# A nanobody against a Streptomyces helix-turn-helix protein

How does a binder grip a surface where greasy side chains lie beside charged ones? Covering hydrophobic groups pays, but burying a charge without a partner costs. That was the problem posed by this target, a helix-turn-helix domain-containing protein from Streptomyces, whose site also included a helix bearing polar groups.

Target sequence: MSIRLRTDAFRELAQTHGHLTMQQQATAAGLGIGTISRLRSGEPAGQRAVAALLTVYGVEFDDLFQVTATVPAPRKPVAV

Starting nanobody: DVQLQASGGGSVQAGGSLRLSCVASQNISSFVVLGWYRQVPGSQRERVALILESITIYAGSVEGRFTISRDNAKNSIYLQMNNLKPEDSAVYYCRARDLRVYWGQGTQVTVSS

Predicted structure:
Amino acid sequence: MSIRLRTDAFRELAQTHGHLTMQQQATAAGLGIGTISRLRSGEPAGQRAVAALLTVYGVEFDDLFQVTATVPAPRKPVAV
Amino acid sequence: DVQLQASGGGSVQAGGSLRLSCVASQNISSFVVLGWYRQVPGSQRERVALILESITIYAGSVEGRFTISRDNAKNSIYLQMNNLKPEDSAVYYCRARDLRVYWGQGTQVTVSS
């Protein structure tokens, strides 16, 4: 099982907090911009990323993350 | 099918301590996230503490006073609550998350000044 970001919820929270670019999102969370990019593309979230984003946005786990069955999948392009 | 039973609530004076326990009917190592939530009547349940595999997350209002822990051998999670305050009074719920969400029945914590 994997933790994955709810991308629509994240986009709305980031907009409300003025984090409009991936760089702003990464800086606010203390994460790398590549980490933000991978999370937004649906890759599994690590524990540090989960803790950082919940702390930054002050929301409940299920507001920002979902749990999915772990499946092998090719990398997806980042949505523009 | 997963059952969670929370216990350890009670009444205590401000500054006191309580330890909550939550026992699961199955191996807790199978859950992705475990945690404690609390609810005051008329409000939404709020996150108190979460524990993932190795990292813990606390609400700002309880950080430094509360400690979440787990014992996989006993299929249990705990919430050690120190320096309790009247605003900590609530029904406390344990929660387990895999593909589904499982809630325990609440245990009342009452802190009097």

All structures, and all verdicts on whether binding rose, fell or held, came from computation rather than experiment. Each step altered the template, meaning the best design so far. Numbering is sequential along each chain rather than by an antibody scheme, and every replacement was in the nanobody.

## The hydrophobic patch and its edges

The first step was Leu99Met in CDR3, where leucine rested on the target's Met1, Val67 and Thr68. The variant was predicted to perform like the template, which was kept. Methionine touched the same residues, suggesting that either flexible hydrophobic side chain could serve.

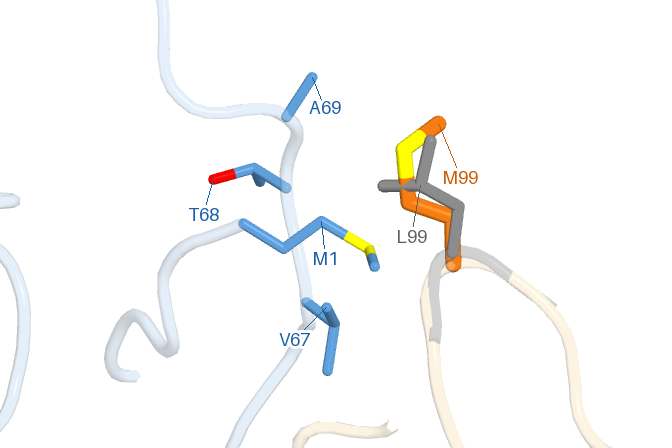
Leu99Met beside target Met1, Val67, Thr68 and Ala69, with the old side chain gray, the new one orange and the target's residues blue. Only one of the repeated predictions is pictured each time, with dashes for its possible hydrogen bonds; some don't hold up in repeat predictions, and the text doesn't count them.

Next came Val33Ala in CDR1, where valine lay against target Phe61. Predicted binding was enhanced, and this design became the template. Alanine only grazed Phe61, but the nanobody's Ile57 now reached target Leu54. Less bulk may have let the surfaces settle together.

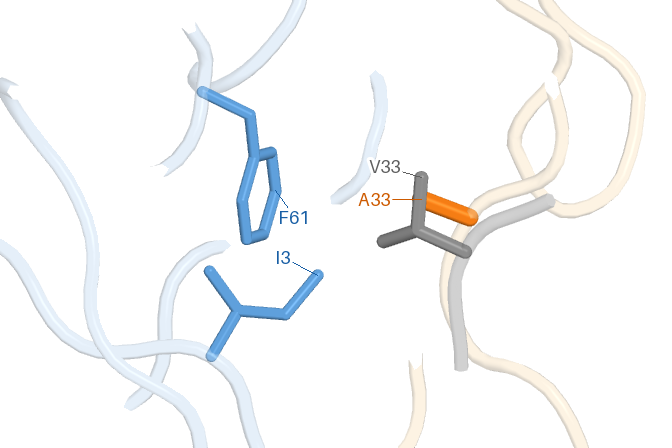
Val33Ala with target Ile3 and Phe61.

Val32Ile in CDR1 was then paired with Ser54Phe in CDR2. The valine touched target Ile3 and Val67, while the serine hydrogen-bonded to target Gln47 through both backbone and side chain. Calculations indicated that the pair disfavored complex formation. Isoleucine added target Met1 and Ser2, but phenylalanine kept only the backbone bond, and the nanobody's Ile57 left target Leu54. Those losses may have outweighed the extra packing.

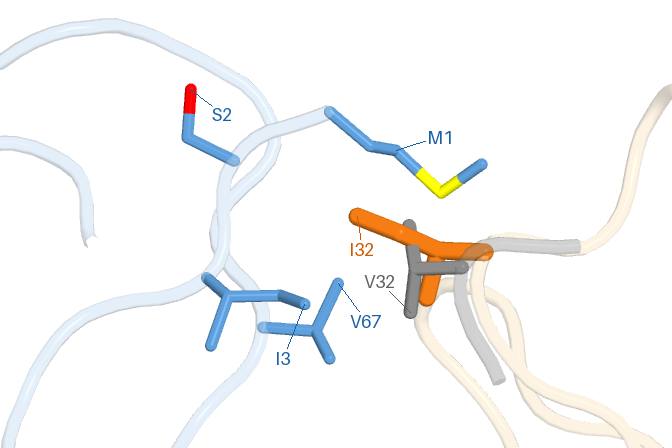
Val32Ile with target Met1, Ser2, Ile3 and Val67.

Another step combined Val32Ile, at the same hydrophobic spot, with Arg95Pro in CDR3, where arginine formed a salt bridge with target Asp62. This variant was predicted to lower affinity. Isoleucine again spread its contacts, while proline made no lasting one. Losing the bridge was a plausible cause, though proline also constrains the backbone.

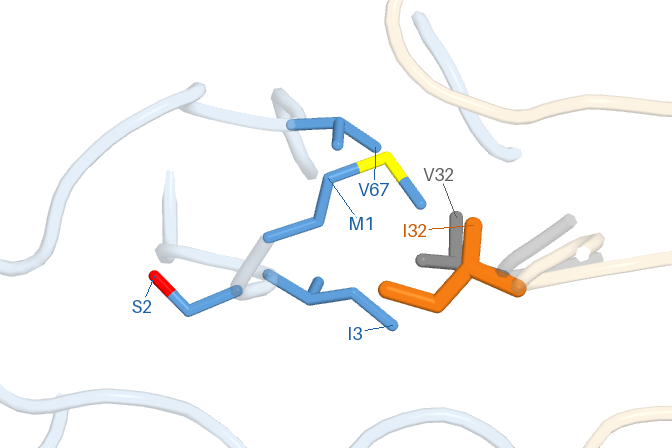
Val32Ile, from the variant also bearing Arg95Pro, with target Met1, Ser2, Ile3 and Val67.

## The Gln47 helix and the acidic rim

Ser30Asp in CDR1 came with Ile55Tyr in CDR2. The serine brushed target Met1, and the isoleucine lay on target Gln47 and Arg48, with a backbone hydrogen bond to Gln47. The variant underperformed the template in the predictions. Aspartate remained peripheral. Tyrosine reached target Ala51 but lost the backbone bond, perhaps because its ring shifted the loop, and a new bond from nanobody Glu53 to Gln47 apparently did not compensate.

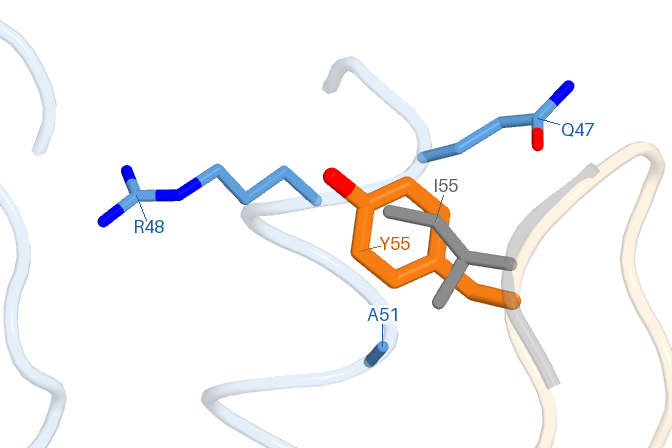
Ile55Tyr with target Gln47, Arg48 and Ala51.

The following step joined Ser54Tyr, at the serine bonded to target Gln47, with Arg97Leu in CDR3. That arginine bridged to target Asp62 and touched Val67, but sat near the like charge of target Arg6. Modelled binding was sharply diminished. Leucine packed against target Phe61 and Val67 without engaging Asp62, and tyrosine lost serine's side-chain bond. Giving up both polar links probably hurt, although nanobody Glu53 gained a bond to Gln47.

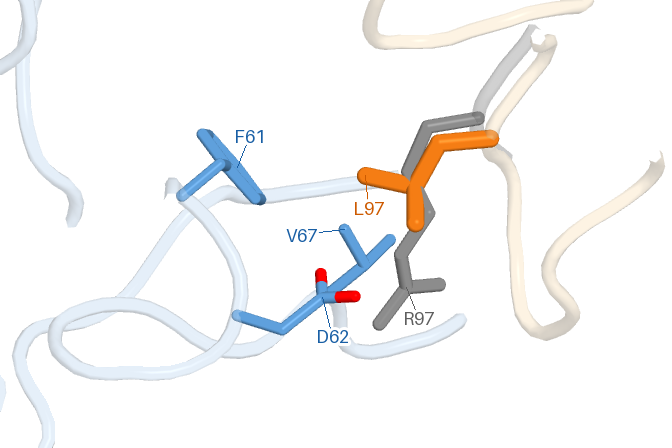
Arg97Leu with target Phe61, Asp62 and Val67.

Ser30Ile and Arg97Tyr replaced the serine skimming target Met1 and the arginine paired with target Asp62. By our calculations, they disfavored the complex. Isoleucine still only skimmed Met1, and tyrosine lay on target Phe61 with no bond to Asp62. An aromatic ring may not have made up for the missing polar link.

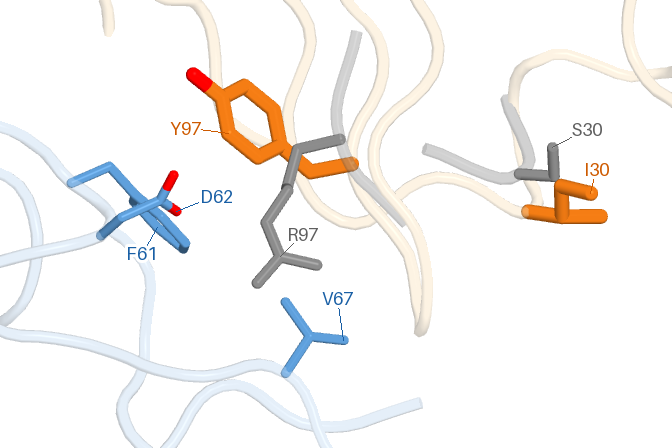
Arg97Tyr and Ser30Ile, with target Phe61, Asp62 and Val67.

Val101Ser changed a CDR3 valine that lightly touched target Asp62. It was classed as lowering predicted affinity. Serine made no persistent contact, while nanobody Arg95 gained a salt bridge to target Glu60. These contacts did not readily explain the decline.

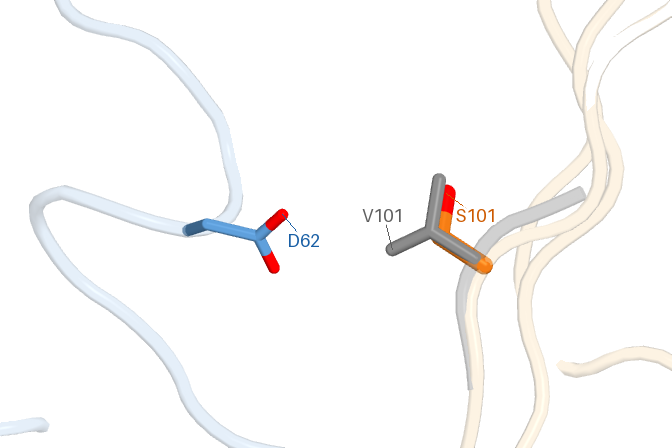
Val101Ser with target Asp62.

In CDR2, Glu53Gln accompanied Ser54Tyr. Both original residues bonded to target Gln47 through their backbones, and the serine also through its hydroxyl. The variant was predicted to fall short of the template. The backbone bonds survived, but tyrosine traded the hydroxyl bond for packing. Every aromatic tried at 54 made that trade in a poorer design, which suggested a role for serine, though it was never replaced alone.

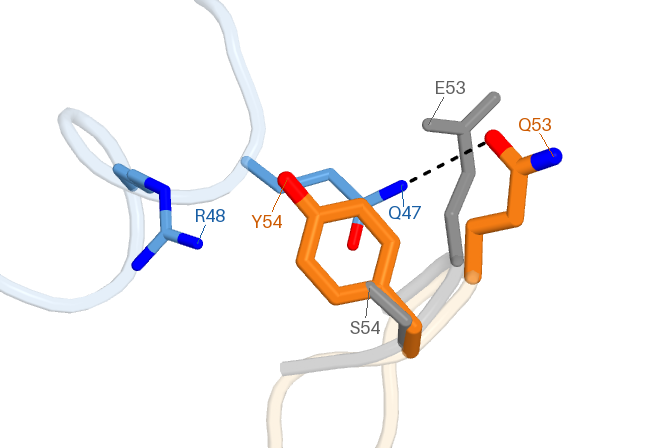
Ser54Tyr and Glu53Gln with target Gln47 and Arg48.

Val32Thr and Glu53Leu altered the valine on target Ile3 and Val67 and the glutamate whose backbone bonded to target Gln47. Computed binding was greatly weakened. The nanobody adopted a different pose, with leucine on target Glu12 and Leu13 and threonine just reaching target Val59. A hydroxyl on the greasy patch, or a new hydrophobe in CDR2, may have prompted the move.

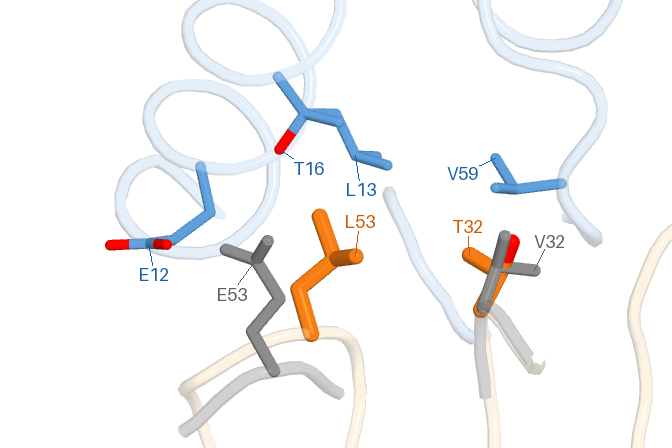
Glu53Leu and Val32Thr with target Glu12, Leu13, Thr16 and Val59, the old binder laid onto the new pose.

Ser30Val, at the fringe by target Met1, was tested with Ile57Phe in CDR2, where isoleucine contacted target Ala51 and Leu54. The calculations found complex formation less favorable. Valine remained marginal. Phenylalanine extended to target Thr55, but nanobody Glu53 lost its backbone bond to target Gln47, so the ring may have nudged CDR2 out of place.

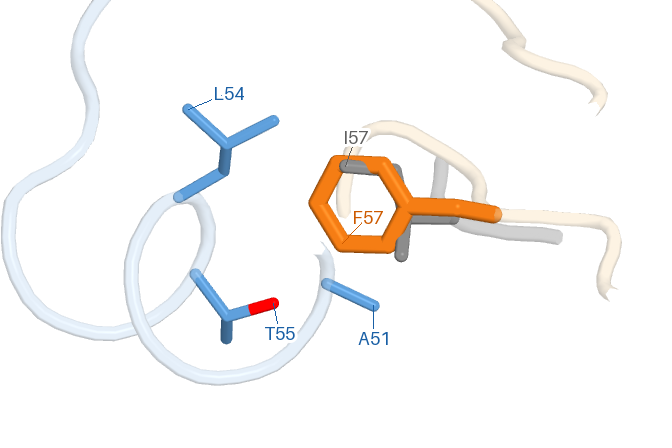
Ile57Phe with target Ala51, Leu54 and Thr55.

## CDR3 and CDR2 around Phe61 and Asp62

Arg97Trp was combined with Val101Ser, replacing the arginine that bridged to target Asp62 and the valine that brushed it. The variant was predicted to enhance affinity and became the template. Tryptophan packed on target Phe61 and hydrogen-bonded to Asp62, with no positive charge to repel target Arg6, while serine grazed Asp62. Since Val101Ser alone had been unfavorable, tryptophan was the likelier source of the gain. Its indole offered both a broad face and an NH donor.

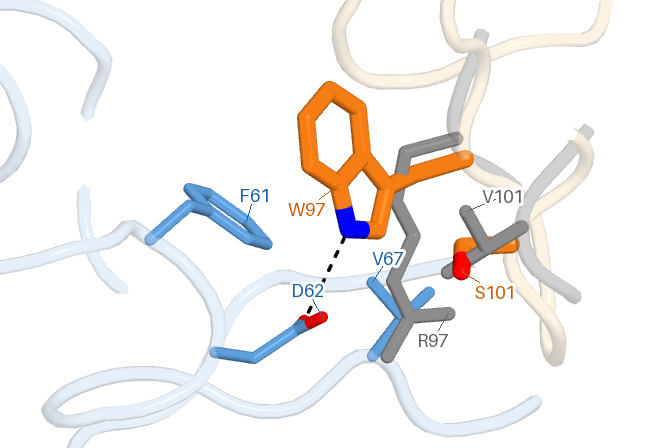
Arg97Trp and Val101Ser with target Phe61, Asp62 and Val67.

Thr56Ala in CDR2 and Arg100Asn in CDR3 changed residues with no lasting target contact. This binder outperformed the template in the predictions and took its place. Neither new residue engaged the target, although nanobody Leu52 gained contact with target Ala51. Any effect was presumably indirect and could not be assigned to either replacement.

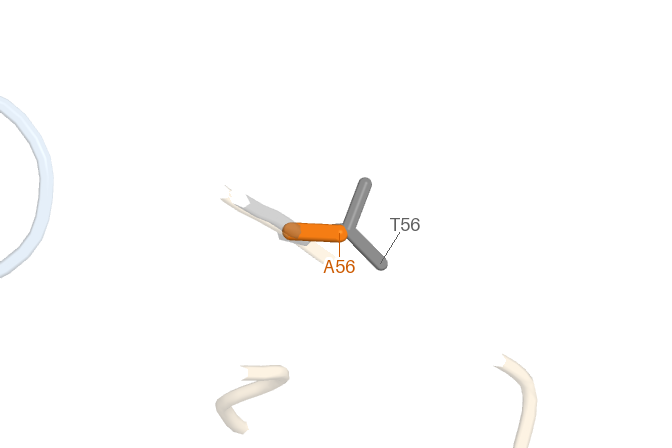
Thr56Ala, with no target residue close enough to be drawn.

Arg95Tyr then replaced the arginine salt-bridged to target Asp62. Predicted binding was severely diminished. The complex could not be modelled reliably, so tyrosine's contacts were unknown. Together with the proline result, this suggested that the positive charge mattered.

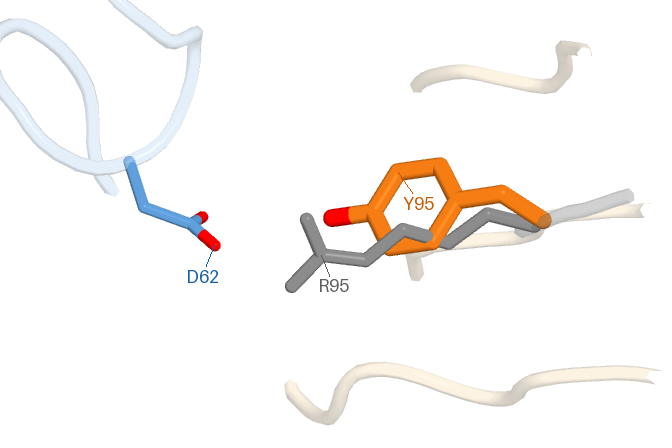
Arg95Tyr with target Asp62, the variant laid onto the earlier design's pose.

Leu52Arg and Ile55Gln changed the CDR2 leucine on target Gln47, Val50 and Ala51 and the isoleucine on target Gln47 and Arg48. Calculations indicated that they strongly disfavored the complex. No trustworthy pose emerged. Polar groups may have suited this packing surface poorly, particularly a positive charge near target Arg48.

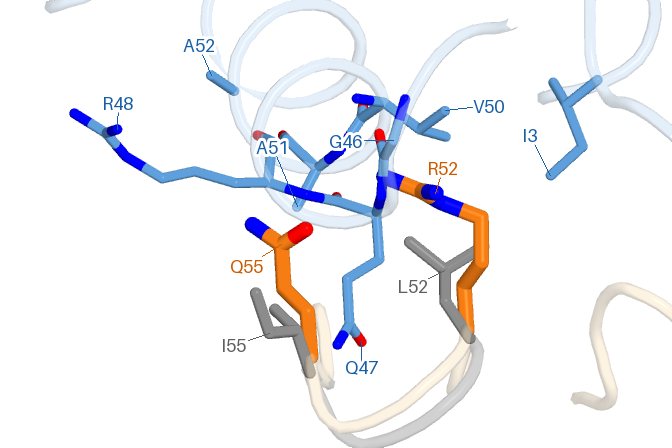
Leu52Arg and Ile55Gln with target Gln47, Arg48, Val50 and Ala51, the variant laid onto the earlier design's pose.

Trp97Val replaced the tryptophan that lay on target Phe61 and bonded to Asp62. It was rated as affinity-lowering in the model. Valine only brushed target Phe61 and Val67, supporting the inference that tryptophan's combined packing and bonding were useful.

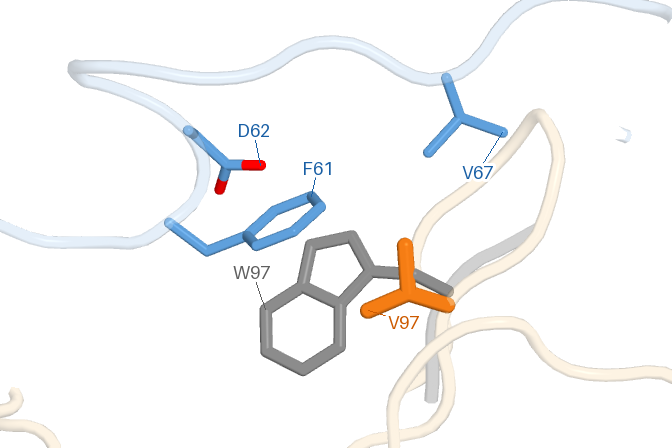
Trp97Val with target Phe61, Asp62 and Val67.

## The whole interface

The best design carried Val33Ala, Thr56Ala, Arg97Trp, Arg100Asn and Val101Ser. It was predicted to bind far better than the starting nanobody, with a confidently modelled interface.

Final nanobody: DVQLQASGGGSVQAGGSLRLSCVASQNISSFVALGWYRQVPGSQRERVALILESIAIYAGSVEGRFTISRDNAKNSIYLQMNNLKPEDSAVYYCRAWDLNSYWGQGTQVTVSS

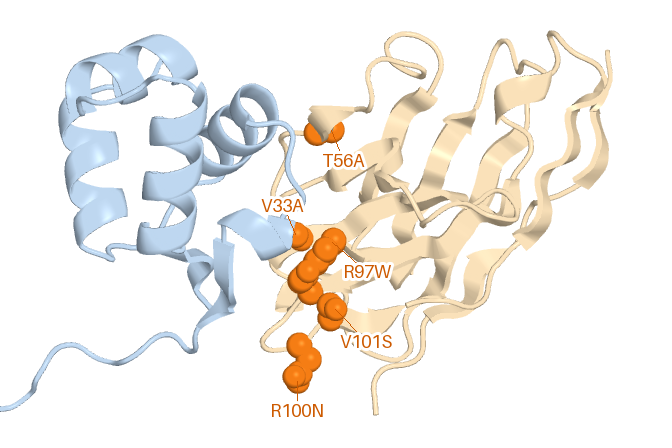
The final complex, target pale blue and binder pale orange, with side chains that differ from the start as orange spheres.

Around target Phe61 and Asp62, the predictions favored a positive Arg95, a Trp97 that both packed and donated a hydrogen bond, and a small Ala33. Nearby, framework Tyr37 bonded to target Glu60, and framework Arg47 to the backbone of target Val59, though neither was varied. On the patch formed by target Met1, Ile3 and Val67, the predictions favored hydrophobic side chains: valine at nanobody position 32, and leucine or methionine at 99.

Along the target's Gln47 helix, they favored aliphatic nanobody residues Leu52, Ile55 and Ile57, with a small, polar Ser54 and intact backbone bonds from positions 53 to 55. They argued against removing Arg95, leaving position 97 without a bond to target Asp62, and putting aromatic rings or buried polar groups on the contact face of CDR2, although that last advice rested only on paired replacements.